# Antibody Fv mutants against a glutamate synthase central-N domain-containing protein

The target is a glutamate synthase central-N domain-containing protein from Rhabditida.

Target sequence: MMLSYLQVLKRTTYKGWRTKVIDIVYPTQHDSKGLVPALDRICSEACAAALDGYQVIVLSDRRVCRQLVAISPLLALGAVHQCLLKQQLRMKVAFSMIIYG

Starting Fv, with each chain numbered sequentially: VH: DVQLQESGPSLVKPSQTLSLTCSVTGDSISRGYWSWIRKFPGNRLEYMGYVYYDEDRYYNPSLKSRISITRDTSKNQYYLDLNSVTTEDTATYYCANGDLDYWGQGTLVTVSA VL: DIVLTQSPATLSVTPGNSVSLSCRASQSVLIDLHWYQQKSHESPRLLIKYAKYLESGIPSRFSGSGSGTDFTLSINSVETEDFGMYFCQQNFRGRVTFGGGTKLEIK

Backbone model:
């Protein structure tokens, strides 16, 4: 049910509202060395989305598989929040999450 | 291990359509982004565009209405069509995944009368 | 579009010496700047992602630094296998562009 709602949200245009989905996964083969680069990527994508006029950022671990491991959603949210604050972009976007357990 | 391989003609006449195929193994093209890049004589690289799994597409504005990137997930292949080619489209064409960390070997396409 | 300007266009070096290659962006790309090597008759090879993260299998003599508009690829103690073309590439806001390249050649 949560996935269906967020999928509809992702596809729906509402009065110019735009949603950017950012995958919070990285290659399993990178092990512990993959986390910090993935956080930097996610933050860069979030800043780009804010600059491109997206109003909602969805952090998604839906692409988790054998080759892709998920970042803690709380850690990813905290990192993106801080990055957007540093770039003075935080007020431009709202967050939502797609989390698989 | 992801592998990409370009195939198609090596010679195309001006005004015709250049059509290339990228065959992908080791990953499914039903996920992620799939790109075309070309390298001109003189070593200039140009990103041509991508196709995304949910039918979203990006095309380089310099190629505008001439370019089409499509896919066939049942064959795990995606395609480049470049219409109305001129000799200035002579280049080595590469397919690559969205992160640009896996590239095909490249195929030289010469546009000549 | 974001223009990436690489300098110098050609860099001649004796093996064993160290070099730095420059890439400057026309506007900030934050850290969304990546480095590739391309040897003759080969496909581009990713060296560094997000300005400073070395790809698996790339020798540790390669390193990257910078953010925003100014980026540097450094090669400590150049080996004969390192000669070839080097390209920077940005993907900020989804509009991929490449630099014009730096040719690294034997002095």
């Amino acid at each position: 049910m949560m996935l269906s709602y967020l999928q509809v949200l992702k596809r729906t245009t509402y009065k110019g509202w735009r949603t950017k989905v950012i995958d919070i996964v990285y290659p399993t083969q990178h092990d512990s060395k993959g986390l910090v680069p993935a956080l930097d990527r996610i933050c860069s994508e979030a800043c780009a989305a804010a600059l491109d006029g997206y109003q909602v950022i969805v952090l998604s671990d839906r692409r988790v598989c054998r080759q892709l491991v998920a970042i803690s959603p709380l850690l990813a949210l905290g990192a993106v929040h801080q990055c957007l604050l540093k770039q003075q972009l935080r007020m431009k976007v709202a967050f939502s999450m797609i989390i698989y357990g | 291990d992801v592998q990409l391989q370009e195939s198609g003609p090596s010679l195309v006449k001006p005004s015709q359509t250049l059509s290339l195929t990228c065959s992908v193994t080791g990953d499914s093209i039903s996920r992620g982004y799939w790109s075309w890049i070309r390298k001109f004589p003189g070593n200039r690289l140009e990103y041509m565009g991508y196709v995304y799994y949910d039918e979203d597409r990006y095309y380089n504005p310099s190629l505008k209405s001439r370019i089409s990137i499509t896919r066939d997930t049942s064959k795990n292949q995606y395609y480049l069509d470049l219409n109305s080619v001129t000799t200035e489209d002579t280049a080595t064409y590469y397919c690559a995944n969205g992160d640009l960390d896996y590239w095909g070997q490249g195929t030289l396409v010469t546009v000549s009368a | 579009d974001i223009v990436l300007t690489q300098s110098p266009a050609t860099l001649s070096v004796t093996p064993g010496n160290s070099v730095s290659l420059s890439c400057r962006a026309s506007q900030s790309v934050l850290i969304d700047l990546h480095w590739y090597q391309q040897k003759s008759h080969e496909s581009p090879r990713l060296l560094i992602k997000y300005a400073k993260y070395l790809e698996s299998g790339i020798p540790s003599r390669f390193s990257g630094s910078g953010s925003g508009t100014d980026f540097t690829l450094s090669i400590n103690s150049v080996e004969t296998e390192d000669f070839g073309m080097y390209f920077c590439q940005q993907n900020f806001r989804g509009r991929v562009t490449f630099g014009g390249g730096t040719k690294l050649e034997i002095k």

All structures and binding outcomes here come from computation, not measurement.

## The light-chain loops and CDR-H2

The first mutant combines heavy-chain Y53W in CDR-H2 with light-chain R93H in CDR-L3, and the predicted effect on binding is a loss. The mutations enlarge an aromatic ring and replace a long cation with a shorter, mostly neutral side chain. Neither this mutant nor the starting design docks reliably, so contacts cannot explain the result.

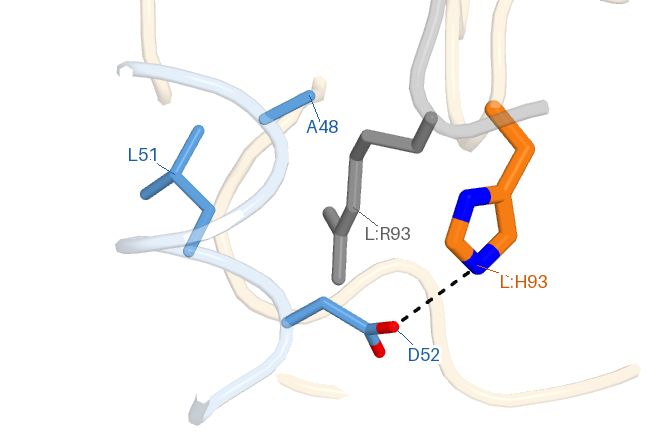
Light-chain R93H with target A48, L51 and D52; in all close-ups the old side chain is gray, the new one orange and target residues blue. Each close-up shows one of several predicted models, with close polar atoms joined by dashes; some don't hold up in repeat predictions, and the text doesn't count them.

Taken on its own, light-chain R93Y is predicted to disfavor binding. An aromatic ring replaces the positive charge, and the placement of the Fv remains uncertain. The starting design stays the current lead.

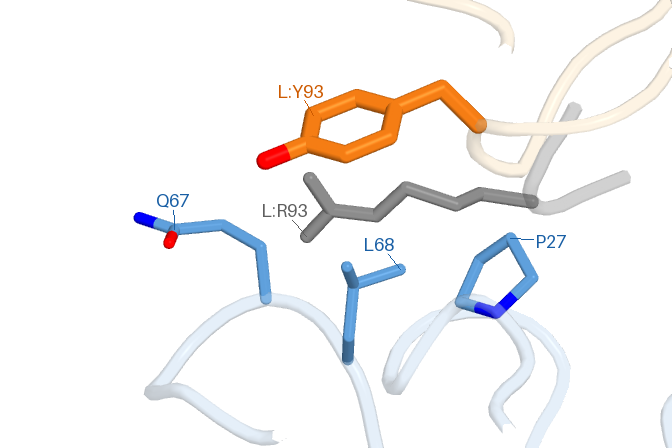
Light-chain R93Y with target P27, Q67 and L68, the old binder overlaid on the new pose.

With light-chain I31E in CDR-L1 and light-chain Y53H in CDR-L2, predicted affinity falls behind the current lead. The pair adds a negative charge and shrinks an aromatic side chain. No dependable binding mode emerges, and the two effects cannot be separated.

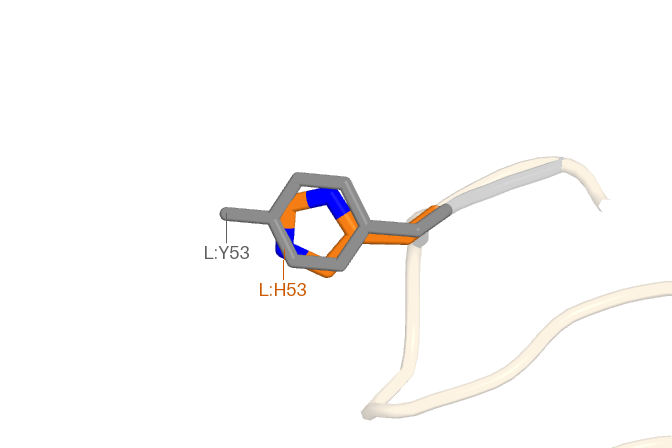
Light-chain Y53H, the old binder overlaid on the new pose, with no target residue close enough to draw.

For light-chain F92Y in CDR-L3, the prediction in a word is worse. The mutation only adds a hydroxyl to the ring, but with both complexes poorly defined, the cost cannot be traced to a contact.

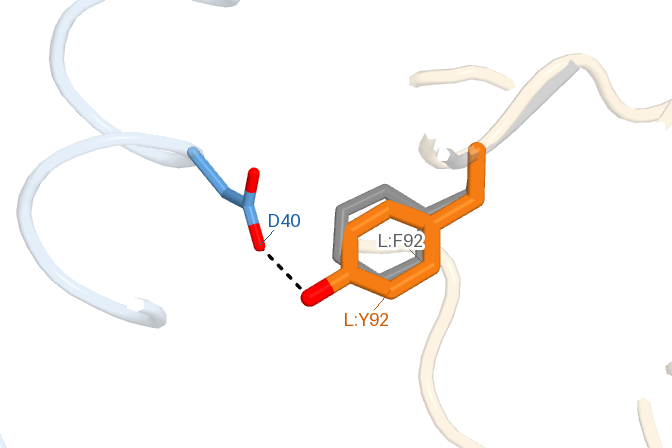
Light-chain F92Y with target D40, the old binder overlaid on the new pose.

The Fv with light-chain L30N in CDR-L1 is predicted to underperform the current lead. A polar amide replaces a hydrophobic side chain of similar size, and the docking is again too uncertain to show why this matters.

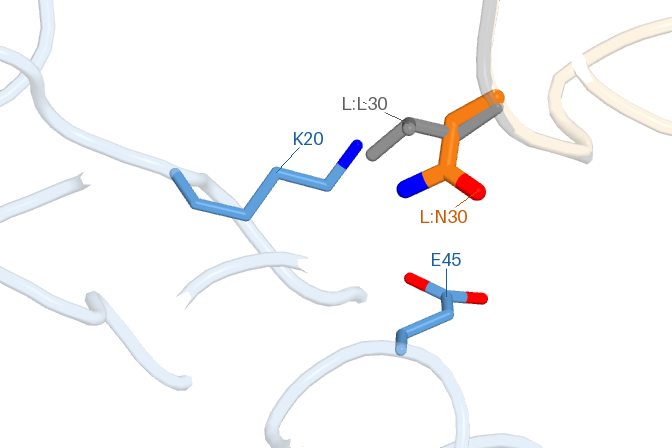
Light-chain L30N with target K20 and E45, the old binder overlaid on the new pose.

Following light-chain I31S, the target is expected to be bound better, and this mutant becomes the current lead. The Fv now takes up a defined position, although the serine itself makes no consistent contact with the target. Removing the bulky, branched isoleucine may let CDR-L1 settle beside the helical surface around target D40 and S44.

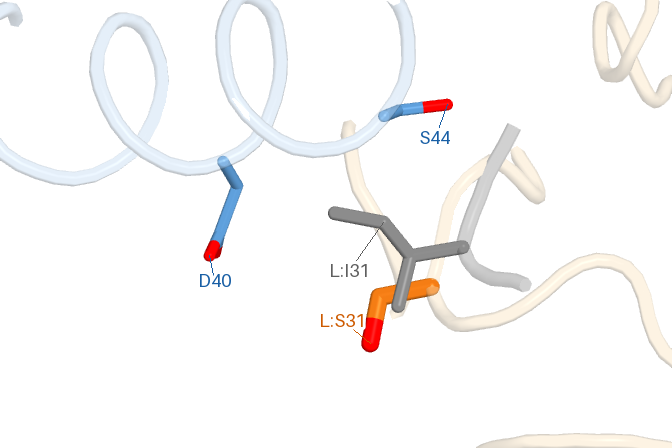
Light-chain I31S with target D40 and S44.

## CDR-H3 and CDR-L3

The computed verdict on heavy-chain D99E in CDR-H3 is essentially no change. The mutation lengthens the side chain while keeping its charge, and neither residue engages the target steadily. The current lead retains aspartate.

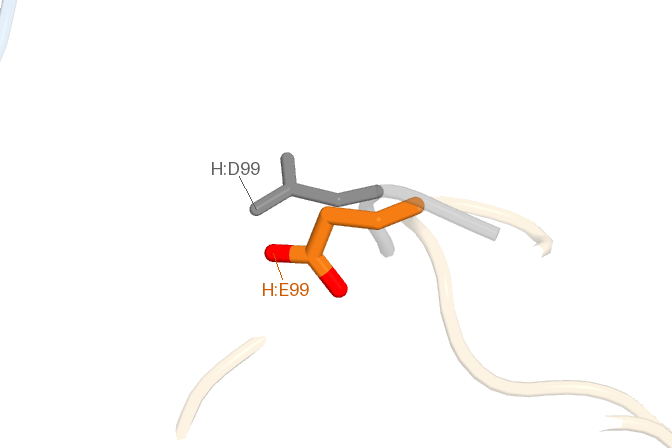
Heavy-chain D99E, with no target residue close enough to draw.

By itself, light-chain R93E is predicted to disfavor binding strongly. In the current lead, the arginine lies against target A48 and L51, hydrogen-bonds to the L51 backbone and forms a salt bridge with D52. With glutamate, the complex no longer has a reliable arrangement. The likely cause is the loss of those interactions, compounded by placing a negative charge near target D52.

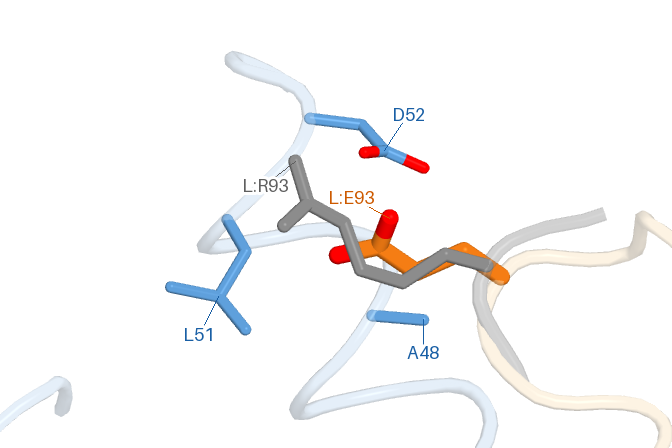
Light-chain R93E, overlaid on the earlier design's pose, with target A48, L51 and D52.

## CDR-H2 and the light-chain contact surface

With heavy-chain R57T in CDR-H2 and light-chain D32A in CDR-L1, predicted affinity comes out far ahead, and both mutations enter the current lead. Heavy-chain position 57 has no persistent target contact before or after. Light-chain D32 hydrogen-bonds to target S44 and rests against it, whereas alanine only grazes it.

The prediction thus improves despite a lost hydrogen bond. One possibility is that the bond does not repay the cost of partly burying a carboxylate, but neither mutation is tested alone and neither can be given the credit.

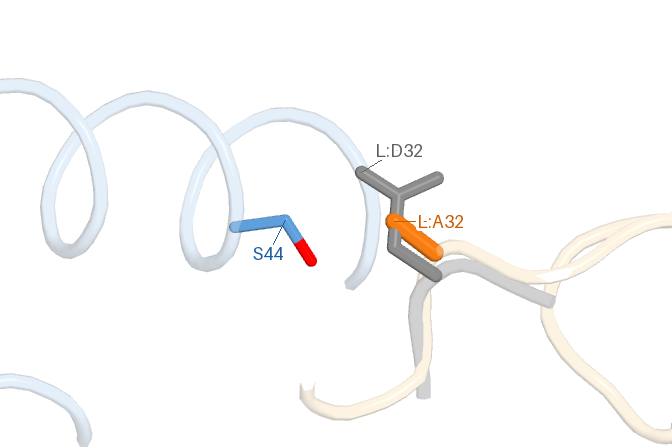
Light-chain D32A with target S44.

For light-chain A32N together with light-chain R93K, the prediction is much worse. The model loses its defined docking, and with it the alanine's faint contact with target S44 and the arginine's contacts with A48, L51 and D52. Lysine keeps the charge but lacks the reach and hydrogen-bonding breadth of arginine, while asparagine adds polar bulk near target S44. Either change, or both, could be responsible.

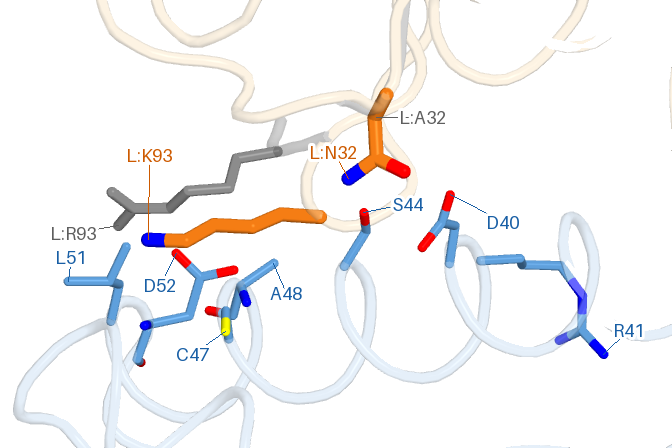
Light-chain R93K and A32N, overlaid on the earlier design's pose, with target D40, R41, S44, C47, A48, L51 and D52.

The Fv with heavy-chain D56N in CDR-H2 roughly matches the current lead in predicted binding. Neither the acid nor the amide has a stable contact with the target, which fits the indifference to charge here. The mutation is not carried forward.

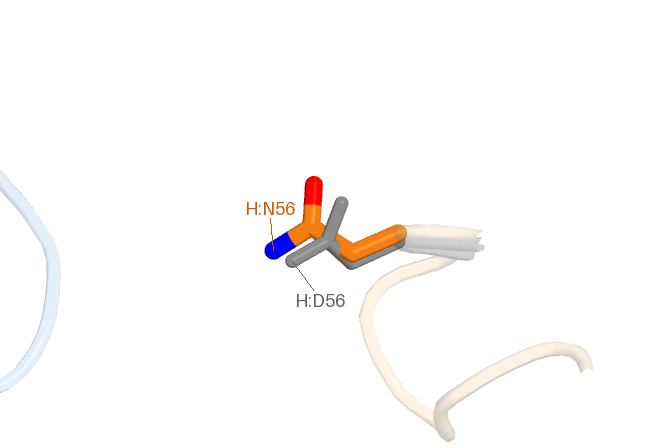
Heavy-chain D56N, the old binder overlaid on the new pose, with no target residue close enough to draw.

## CDR-H1 and the light-chain contact surface

Following heavy-chain R31L in CDR-H1, the target is expected to be bound about as well as before. The arginine only brushes C65 and Q67 in a target loop, and leucine makes no lasting contact. Those marginal contacts seem to contribute little in this pose, and the current lead keeps arginine.

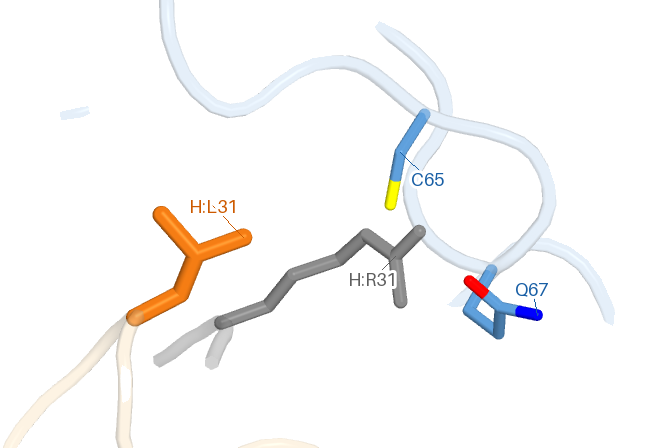
Heavy-chain R31L with target C65 and Q67.

The predicted effect of light-chain R93N is a large loss. The arginine's packing against target A48 and L51, its bond to the L51 backbone and its salt bridge with D52 give way to an uncertain placement of the whole Fv. Asparagine is short and neutral, so this result suggests that avoiding charge repulsion is not enough: the site seems to need what arginine supplies.

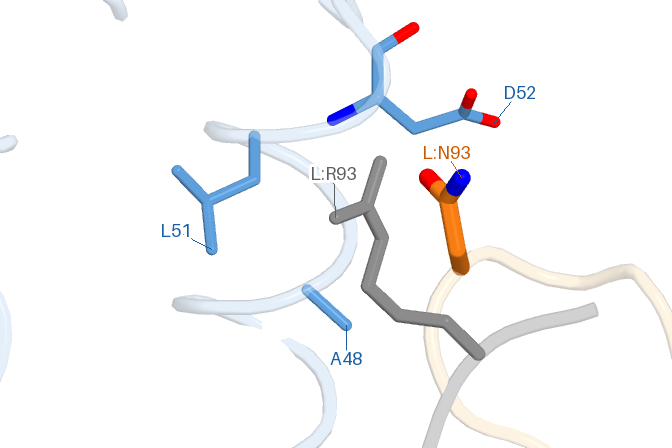
Light-chain R93N with target A48, L51 and D52.

On its own, light-chain A32Y is predicted to weaken binding greatly. Alanine just reaches target S44, while the tyrosine mutant has no trustworthy docking. The ring is probably too large for the space against the target helix.

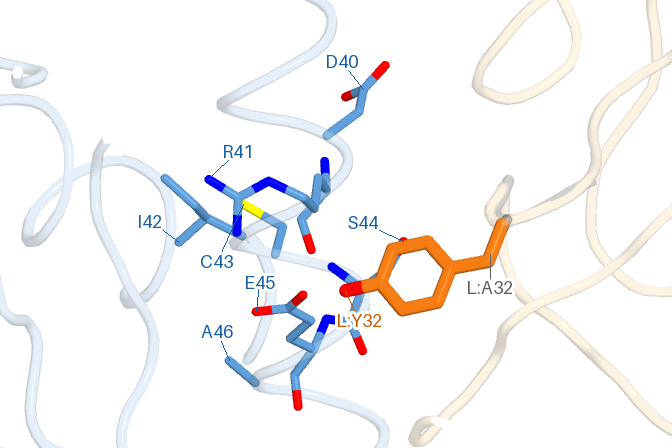
Light-chain A32Y, overlaid on the earlier design's pose, with target residues D40 through A46.

With heavy-chain G32E in CDR-H1, predicted affinity comes out ahead of the current lead, and the mutation is kept. Glycine has no regular target contact, whereas glutamate forms a salt bridge with target R63. The pose also shifts, and heavy-chain D27 gains a salt bridge with target R66 along with backbone and side-chain hydrogen bonds to Q67. The gain plausibly reflects both the new charge pair and this wider engagement of the basic loop.

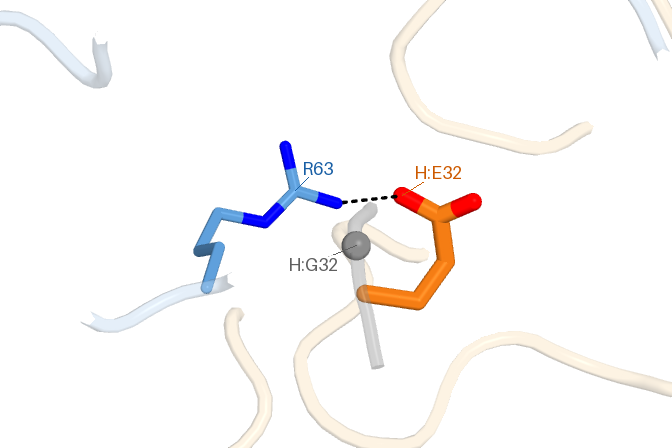
Heavy-chain G32E with target R63.

## What the target wants from a binder

The best design carries light-chain I31S and D32A with heavy-chain R57T and G32E. It is predicted to bind far better than the starting Fv, and its modelled interface is moderately confident.

Final Fv: VH: DVQLQESGPSLVKPSQTLSLTCSVTGDSISREYWSWIRKFPGNRLEYMGYVYYDEDTYYNPSLKSRISITRDTSKNQYYLDLNSVTTEDTATYYCANGDLDYWGQGTLVTVSA VL: DIVLTQSPATLSVTPGNSVSLSCRASQSVLSALHWYQQKSHESPRLLIKYAKYLESGIPSRFSGSGSGTDFTLSINSVETEDFGMYFCQQNFRGRVTFGGGTKLEIK

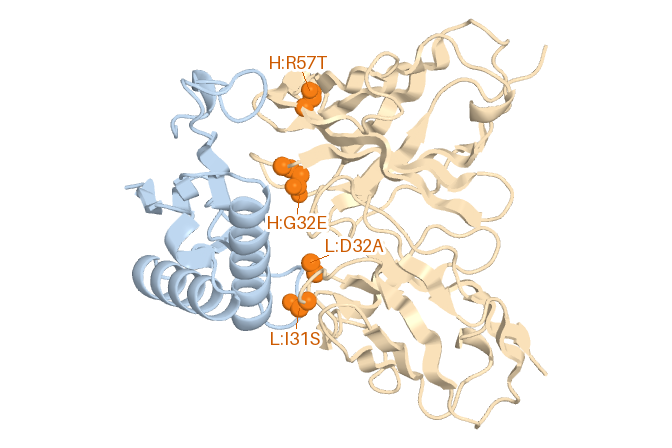
The final complex, with the target pale blue, the binder pale orange and side chains that differ from the start as orange spheres.

On the target's helical surface, the predictions favor arginine at light-chain position 93, where one side chain combines packing, a backbone hydrogen bond and a salt bridge with target D52. Hydrophobic and aromatic residues line the rest of this surface. Light-chain L30 meets target C47, and light-chain F92 covers C47, A48 and L51. Light-chain Y50 lies against target R41, while light-chain Y53 contacts V36 and P37 and hydrogen-bonds to D40. At light-chain positions 31 and 32, the predictions favor small side chains, although the alanine's benefit is seen only together with heavy-chain R57T.

At the target's basic loop, the predictions favor acidic partners: heavy-chain E32 for target R63 and heavy-chain D27 for target R66. Heavy-chain S28 and I29 engage target Q67, with I29 also reaching L68, and heavy-chain Y33 rests on target R63. In the final pose, heavy-chain R31 packs against and hydrogen-bonds with target R62 and R63, and heavy-chain D56 touches target K10. The neutral results at those two positions precede the pose shift and may no longer apply.

The predictions argue most strongly against an acidic or short neutral residue at light-chain position 93 and a bulky ring at light-chain position 32. They also disfavor making light-chain L30 or F92 more polar, though that evidence comes from models without a reliable pose.